# Binder variants against a DUF2322 family protein

The target was a DUF2322 family protein from Acidithiobacillaceae.

Target sequence: MTYQQGTTMSTTTLPNIDHVCKLLLYGGPLAQLQGELVKQPDQEISVAVLYQLALRHGVISPTAAREGLALLAAAGPAGDAGRAILERVLAEGDFLAVRVTR

Starting binder sequence: SPIVEGAIWHARFALVILQAKDDEEVVFTKEVLKLYQDDLKELKRESKSKKVKKIIEVLQKVYDLVAAGALTEKLKKKYGKIVLKDLIYLEKIN

Computed backbone of the complex, before any changes:
């Protein structure tokens, strides 16, 4: 039996997103809107993971993106939108700030 | 300059907060905000530029208002204009 104490248990729990209508993603030199991710039944895991990354890291940085890709590794098609966003962060090396709408 | 780059980073994040509409909220925790406030203190202490120090002080005020739950729509408009100008300046000198 092997497990890490404390903090590992808290990092495996995805947040409640019942209040979320969509995520708005902001980045670039003047903090421009770069994209959005609507909470639809077929991509809820992508929304939940990106929301969790923003809570944990403040922004979706390359470091956060690696964590998110690991979380989405087995998500199937529901993870496609999330993985695409995170791969772009890794490729470009910039961060995305996240706003939610209700 | 690492200090200018750090100020740019915080100015960009602060703009996302300041431009949020009433039905939007920027996603972060109090713990993250505290880390950002501490980072600004360090950047201010390390800066050799009076202009950059003043810009950092503006960013500190924005984060303080967020932490206090006192960032009104009027204050968002006021600081949004200031931070945008400051960000453009920082990008120019970087």
């Amino acid at each position: 039996m092997t497990y890490q104490q404390g903090t590992t248990m808290s990092t495996t729990t995805l947040p409640n997103i019942d209040h979320v209508c969509k995520l708005l993603l902001y980045g670039g030199p003047l903090a421009q809107l770069q994209g959005e991710l609507v909470k639809q039944p077929d991509q809820e895991i992508s929304v939940a993971v990106l929301y969790q990354l923003a809570l944990r890291h403040g922004v979706i940085s390359p470091t956060a993106a690696r964590e998110g890709l690991a979380l989405l590794a087995a998500a199937g098609p529901a993870g496609d939108a999330g993985r695409a966003i995170l791969e772009r962060v890794l490729a470009e090396g910039d961060f995305l700030a996240v706003r939610v709408t209700r | 300059s690492p200090i200018v780059e750090g100020a740019i980073w915080h100015a960009r994040f602060a703009l996302v907060i300041l431009q949020a509409k009433d039905d939007e909220e920027v996603v972060f925790t109090k713990e993250v905000l505290k880390l950002y406030q501490d980072d600004l203190k360090e950047l201010k202490r390390e800066s050799k530029s009076k202009k950059v120090k003043k810009i950092i002080e503006v960013l500190q005020k924005v984060y303080d208002l967020v932490a206090a739950g006192a960032l009104t729509e009027k204050l968002k408009k006021k600081y949004g204009k200031i931070v945008l100008k400051d960000l453009i300046y920082l990008e120019k000198i970087n």

All structures and binding effects described here were predicted by computation, and none was measured.

## 1. V27E

The replacement V27E, in the loop after the binder's strand, was expected to hurt binding greatly relative to the starting sequence, which remained the reference. Valine had nestled among target Y51, A54, L55, V98 and V100 and shared a backbone hydrogen bond with V98. Glutamate retained only the packing against Y51 and V100. A carboxylate is costly to bury among nonpolar groups, which probably accounted for the poor fit.

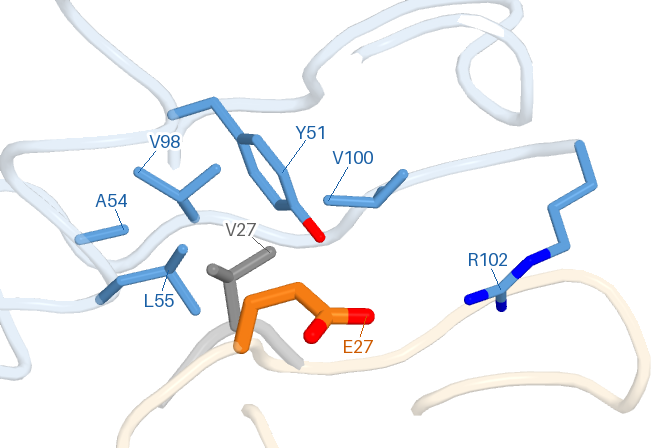
V27E with target Y51, A54, L55, V98, V100 and R102, showing the old side chain in gray, the new one in orange and target residues in blue. Dashes in these pictures mark polar contacts in a single prediction; the description keeps to bonds found in a majority of the models.

## 2. T29S

In the same loop, T29S was expected to help, and this design became the reference. Threonine had rested against target L55, whereas serine formed two hydrogen bonds to the L55 backbone, one through its main chain and one through its hydroxyl. Removing the methyl group may have let the loop settle into a better geometry for these bonds.

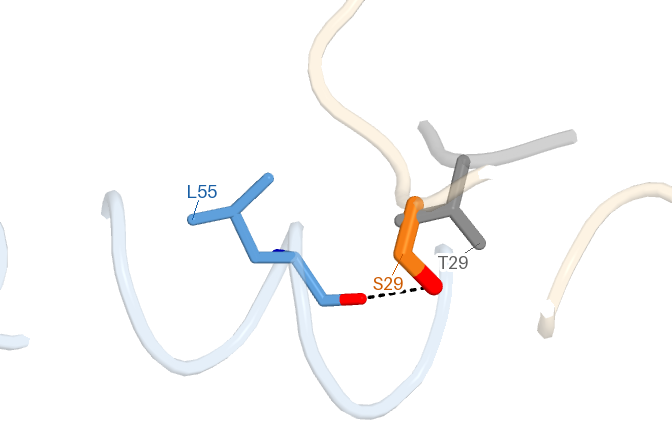
T29S beside target L55.

## 3. E24M

E24M, in the binder's strand, was expected to hurt and was not kept. Glutamate had both packed against target R99 and formed a salt bridge with it. Methionine lay against R99 and T101 but could not pair with the charge, suggesting that nonpolar contact was a poor substitute for a polar partner to the arginine.

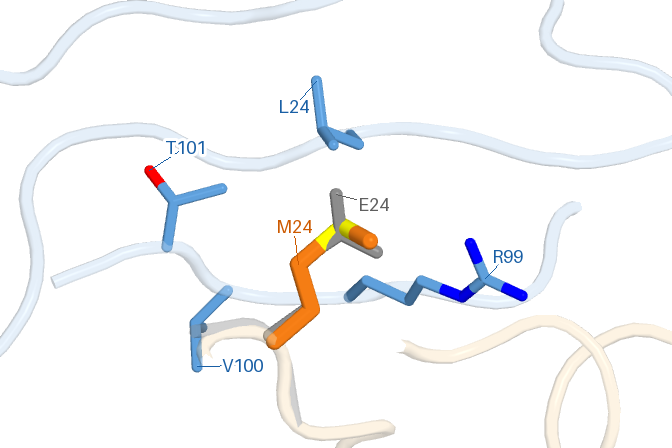
E24M with target L24, R99, V100 and T101.

## 4. F28G

The loop replacement F28G was expected to hurt severely, so F28 stayed. Neither residue did more than graze target A54, L55 and G58, and direct contact therefore did not explain the loss. Elsewhere, binder S29 lost both hydrogen bonds to target L55, and binder E24 stopped packing against target R99. Phenylalanine may have supported a loop conformation that the flexible glycine could not maintain.

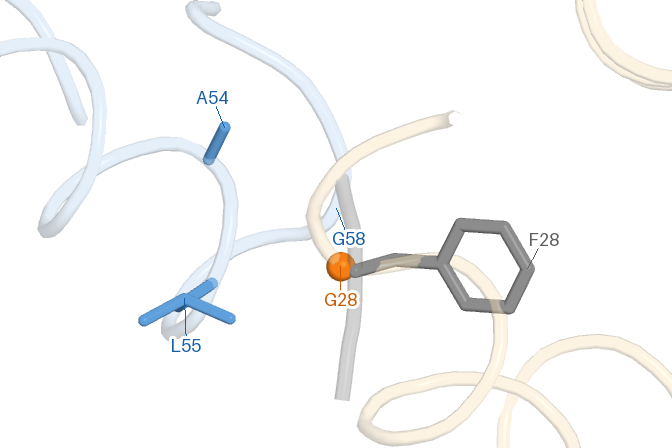
F28G near target A54, L55 and G58.

## 5. E91N

In helix 4 of the binder, E91N was expected to help, and it joined T29S in the reference. Glutamate had only brushed target P29, while asparagine hydrogen-bonded to its backbone. The side-chain amide can donate a hydrogen bond to a carbonyl, which a charged carboxylate cannot. A backbone hydrogen bond also appeared between binder D23 and target R102 and may have contributed.

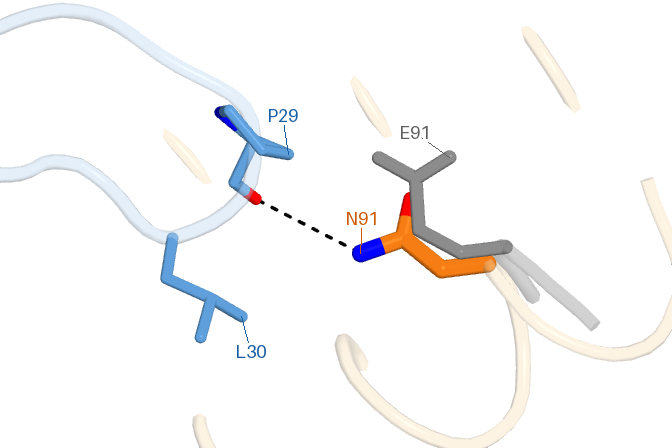
E91N beside target P29 and L30.

## 6. V26N

Predicted binding was essentially unchanged by V26N, in the strand, and the reference stood. Valine's packing against target R99 gave way to a hydrogen bond with the same residue. Binder E24 gained contacts with target L24, Y26 and R99, while binder F13, Q19 and D23 lost contacts with target A97, R99 and R102, respectively. These gains and losses may have offset one another.

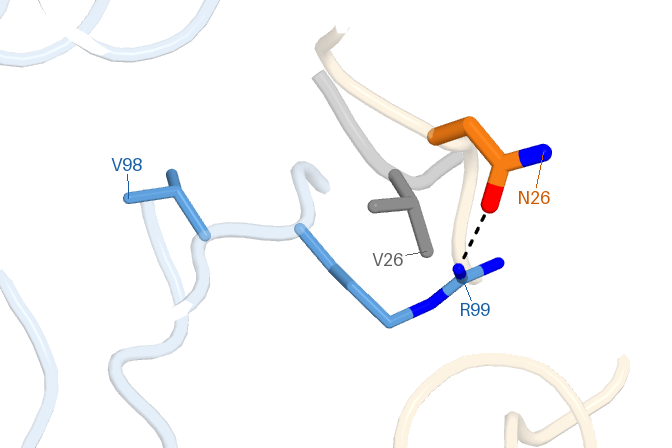
V26N with target V98 and R99.

## 7. L87V

Shortening a side chain in helix 4 with L87V was expected to hurt, and leucine was retained. Leucine had packed against target L30, but valine made only glancing contact with P29 and L30. It was probably too short to preserve this hydrophobic pairing, and new packing between binder R12 and target G28 did not compensate.

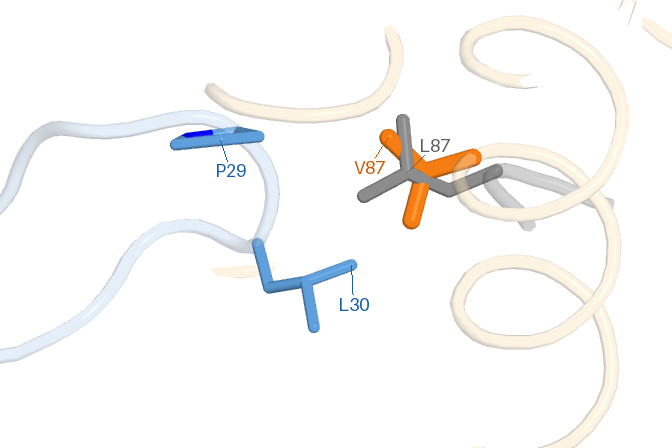
L87V facing target P29 and L30.

## 8. S29I

S29I, in the loop after the strand, was expected to hurt substantially and was discarded. Isoleucine kept the main-chain hydrogen bond with target L55 and packed against that residue, but had no hydroxyl for the second bond. The backbone bond between binder D23 and target R102 also disappeared. Together with the threonine comparison, this suggested that the position suited a small hydrogen-bonding side chain better than a bulkier, β-branched one.

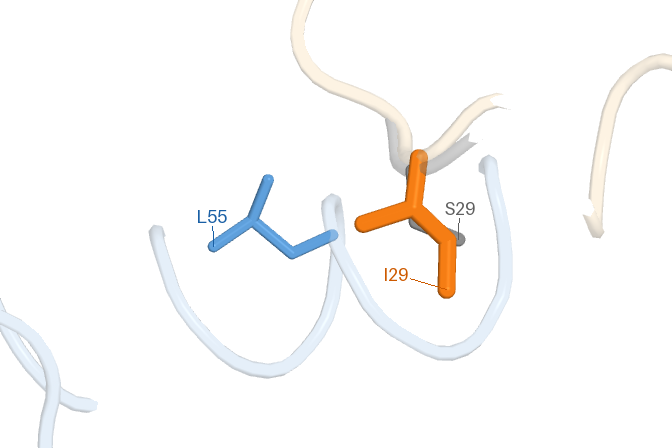
S29I beside target L55.

## 9. W9F

In helix 1, W9F was expected to help and was carried forward with T29S and E91N as the new reference. Both aromatic residues packed against target V59 and F95. The difference appeared one helical turn away, where binder R12 gained packing against target G28 and A31 and a hydrogen bond to the F95 backbone. The smaller ring may have given the arginine room to seat more closely.

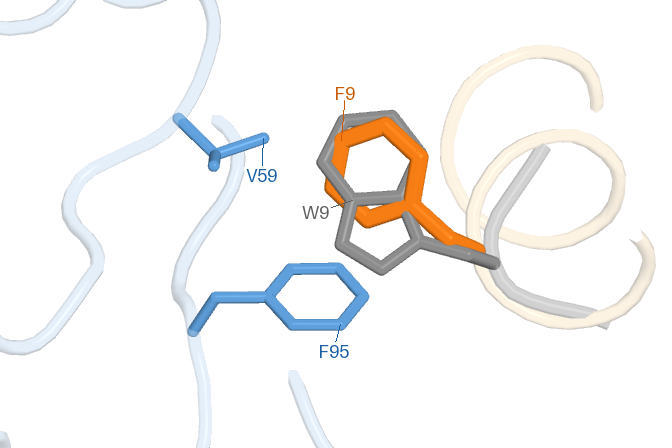
W9F with target V59 and F95.

## 10. L87R

The helix 4 replacement L87R was expected to hurt, leaving the reference as it was. Arginine packed against target P29 and hydrogen-bonded to its backbone, but gave up leucine's packing against target L30. Binder R12 also lost the contacts it had acquired with W9F, although binder E24 gained one with target L24. As with valine, the result was consistent with a need for nonpolar contact with L30.

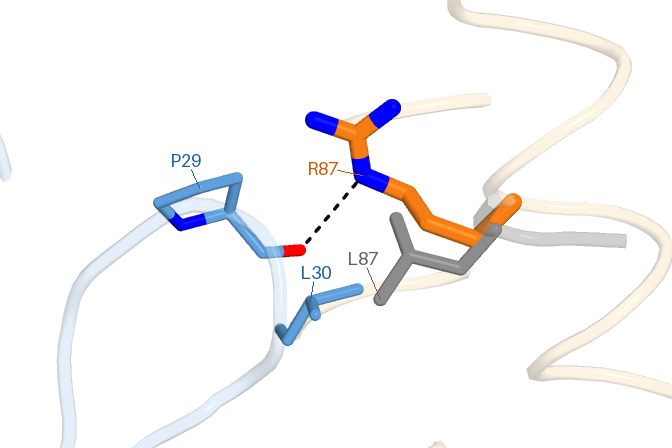
L87R facing target P29 and L30.

## 11. E24Q

E24Q, in the strand, was expected to be neutral and was not adopted. Glutamine exchanged the salt bridge with target R99 for a hydrogen bond and still lay against the arginine, though no longer against target T101. Set beside the methionine result, this suggested that a polar interaction with R99 mattered more than a formal negative charge.

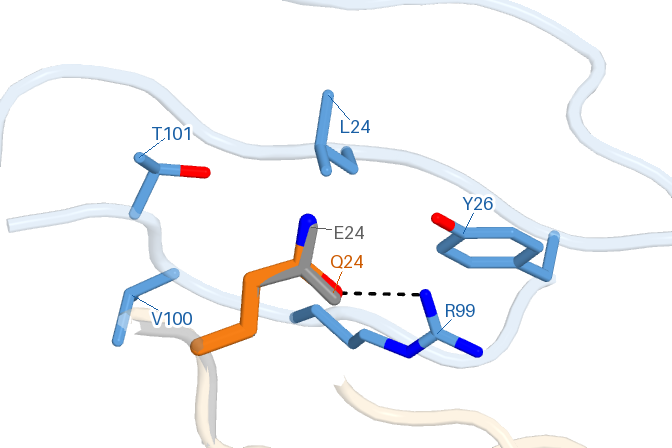
E24Q with target L24, Y26, R99, V100 and T101.

## 12. Y36H

Little change in binding was expected from Y36H, in helix 2, and the reference kept tyrosine. Tyrosine had hydrogen-bonded to the backbone of target H57, whereas the shorter histidine found no consistent partner on the target. Packing between binder F13 and target A97 was also lost. The tyrosine bond apparently contributed little, perhaps because water could satisfy the same groups.

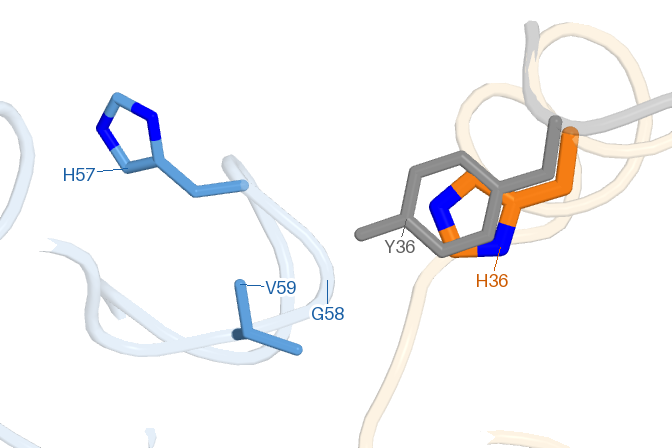
Y36H near target H57, G58 and V59.

## 13. V26D

The strand replacement V26D was expected neither to help nor to hurt, so valine remained. Aspartate formed a salt bridge with target R99 in place of valine's packing. Binder E24 gained contacts with target L24 and Y26, and binder E25 with target R102. Meanwhile, binder F13 lost its packing against target A97, and binder V16 and D23 lost backbone hydrogen bonds to target R99 and R102. Packing, hydrogen bonding and charge pairing thus seemed to serve about equally at position 26.

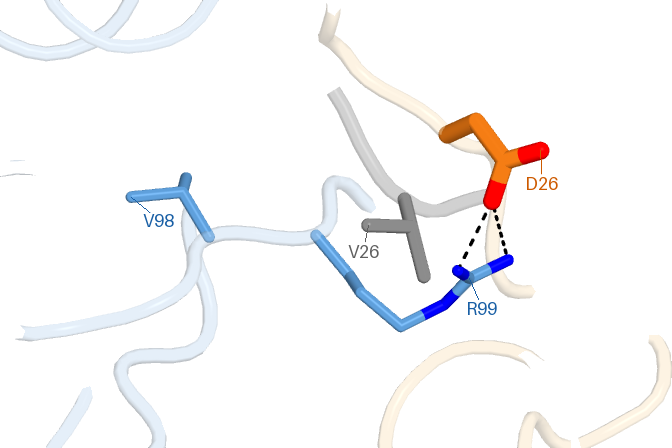
V26D with target V98 and R99.

## 14. E25I

With E25I, also in the strand, expected binding stayed about level, and the reference did not change. Isoleucine lost glutamate's salt bridge to target R102 but preserved the backbone hydrogen bond with target V100. The main-chain pairing was probably the more important interaction, since a salt bridge to a mobile terminal residue such as R102 often adds little.

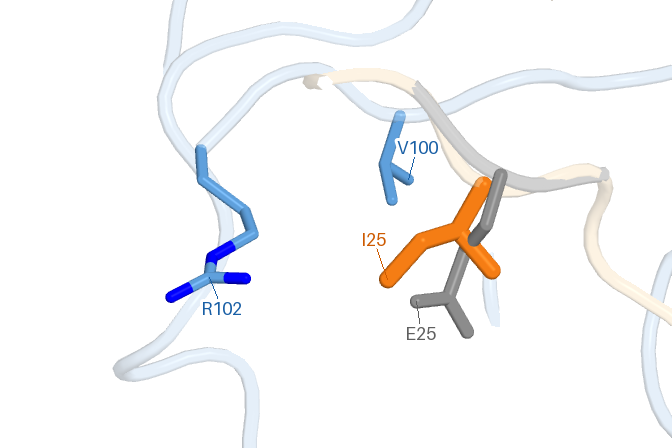
E25I beside target V100 and R102.

## 15. D23N

D23N, in the loop before the strand, was expected to make no appreciable difference and was not retained. Aspartate and asparagine made the same backbone hydrogen bond with target R102. That bond does not involve the side chain, which likely explained why removing the charge was tolerated.

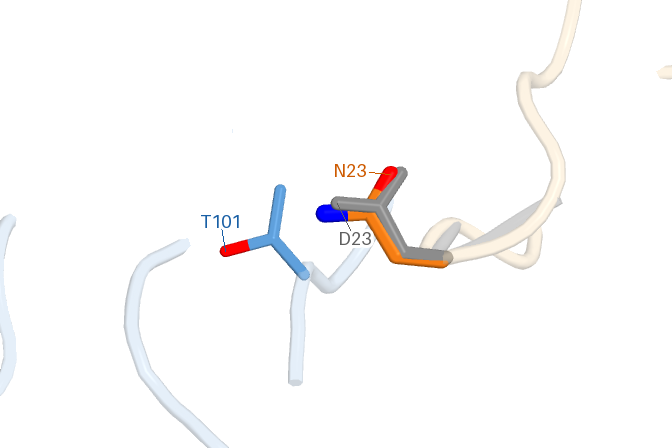
D23N near target T101.

## 16. V32A

In helix 2, V32A left predicted binding much the same, and valine stayed in the reference. Valine had packed against target H57 and G58, while alanine only skimmed the stretch from L55 to G58. Binder Y36 gained packing against G58 and a hydrogen bond to the backbone of target V59. This may have made up for the smaller side chain and for the contacts that binder F13 and D23 lost with target A97 and R102.

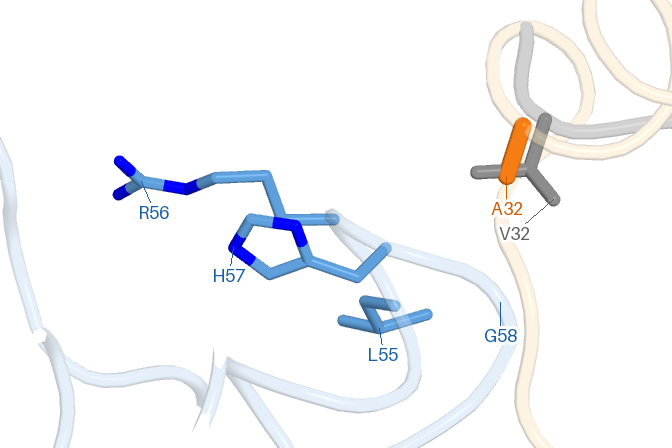
V32A with target L55, R56, H57 and G58.

## 17. Q19G

A neutral effect was expected for Q19G, at the end of helix 1, and it was not carried forward. Glutamine had made only marginal contact with target R99 in the reference, and glycine hydrogen-bonded to that residue through its backbone. The side chain appeared dispensable, and any gain from the new bond may have been balanced by glycine's flexibility.

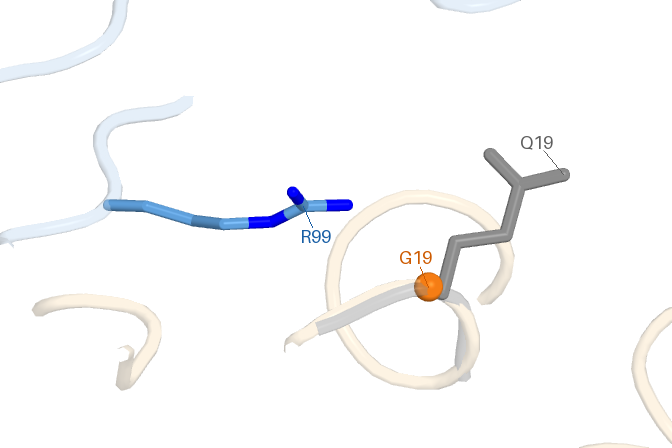
Q19G beside target R99.

## 18. L15K

L15K, in helix 1, was expected to leave binding about where it was, so leucine was kept. Leucine had scarcely reached target L30 and A31, whereas lysine packed against L30 and hydrogen-bonded to the backbones of both. The added contacts brought no clear predicted benefit, possibly because of the cost of immobilizing and partly desolvating a long, charged side chain.

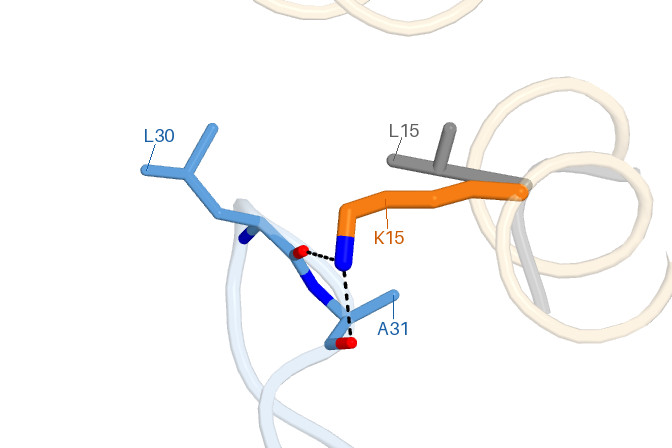
L15K with target L30 and A31.

## Final design and interface preferences

The best design overall was design 9, which combined W9F, T29S and E91N. It was expected to bind far better than the starting sequence, and its interface was predicted with confidence.

Final binder sequence: SPIVEGAIFHARFALVILQAKDDEEVVFSKEVLKLYQDDLKELKRESKSKKVKKIIEVLQKVYDLVAAGALTEKLKKKYGKIVLKDLIYLNKIN

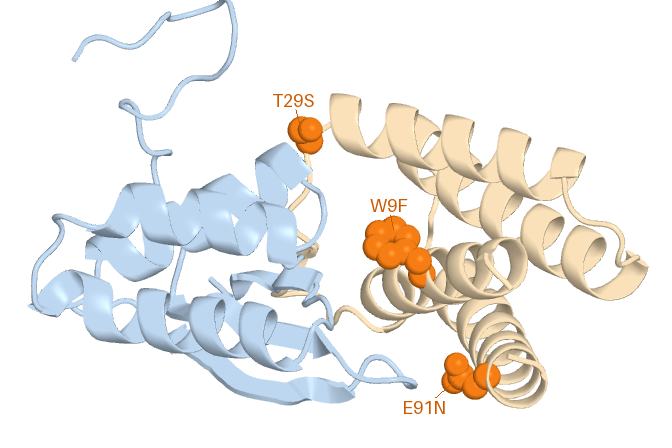
The final complex, with the target in pale blue, the binder in pale orange and the side chains that differ from the start (F9, S29 and N91) as orange spheres.

The predictions favored a binder whose strand and adjoining loops paired through the backbone with target V98, V100 and R102, and the loop after the strand was the most sensitive region tested. There they favored a hydrophobic valine at position 27 against the target patch of Y51, A54, L55, V98 and V100, phenylalanine over glycine at 28, and serine at 29 to hydrogen-bond with the backbone of target L55. Binder position 24 did best with a polar partner for target R99, either glutamate or glutamine.

In the binder's helices, the predictions favored phenylalanine over tryptophan at position 9 against target V59 and F95, leucine at 87 against target L30, and asparagine at 91 for the backbone of target P29. Binder R12, F13 and V16 also lined the modelled interface, with R12 forming a salt bridge to target D94, but they were not varied. Binder positions 15, 19, 23, 25, 26, 32 and 36 tolerated the single replacements tried without clear gain. The choices predicted to weaken binding most were glutamate at 27, glycine at 28 and isoleucine at 29, followed by methionine at 24 and valine or arginine at 87.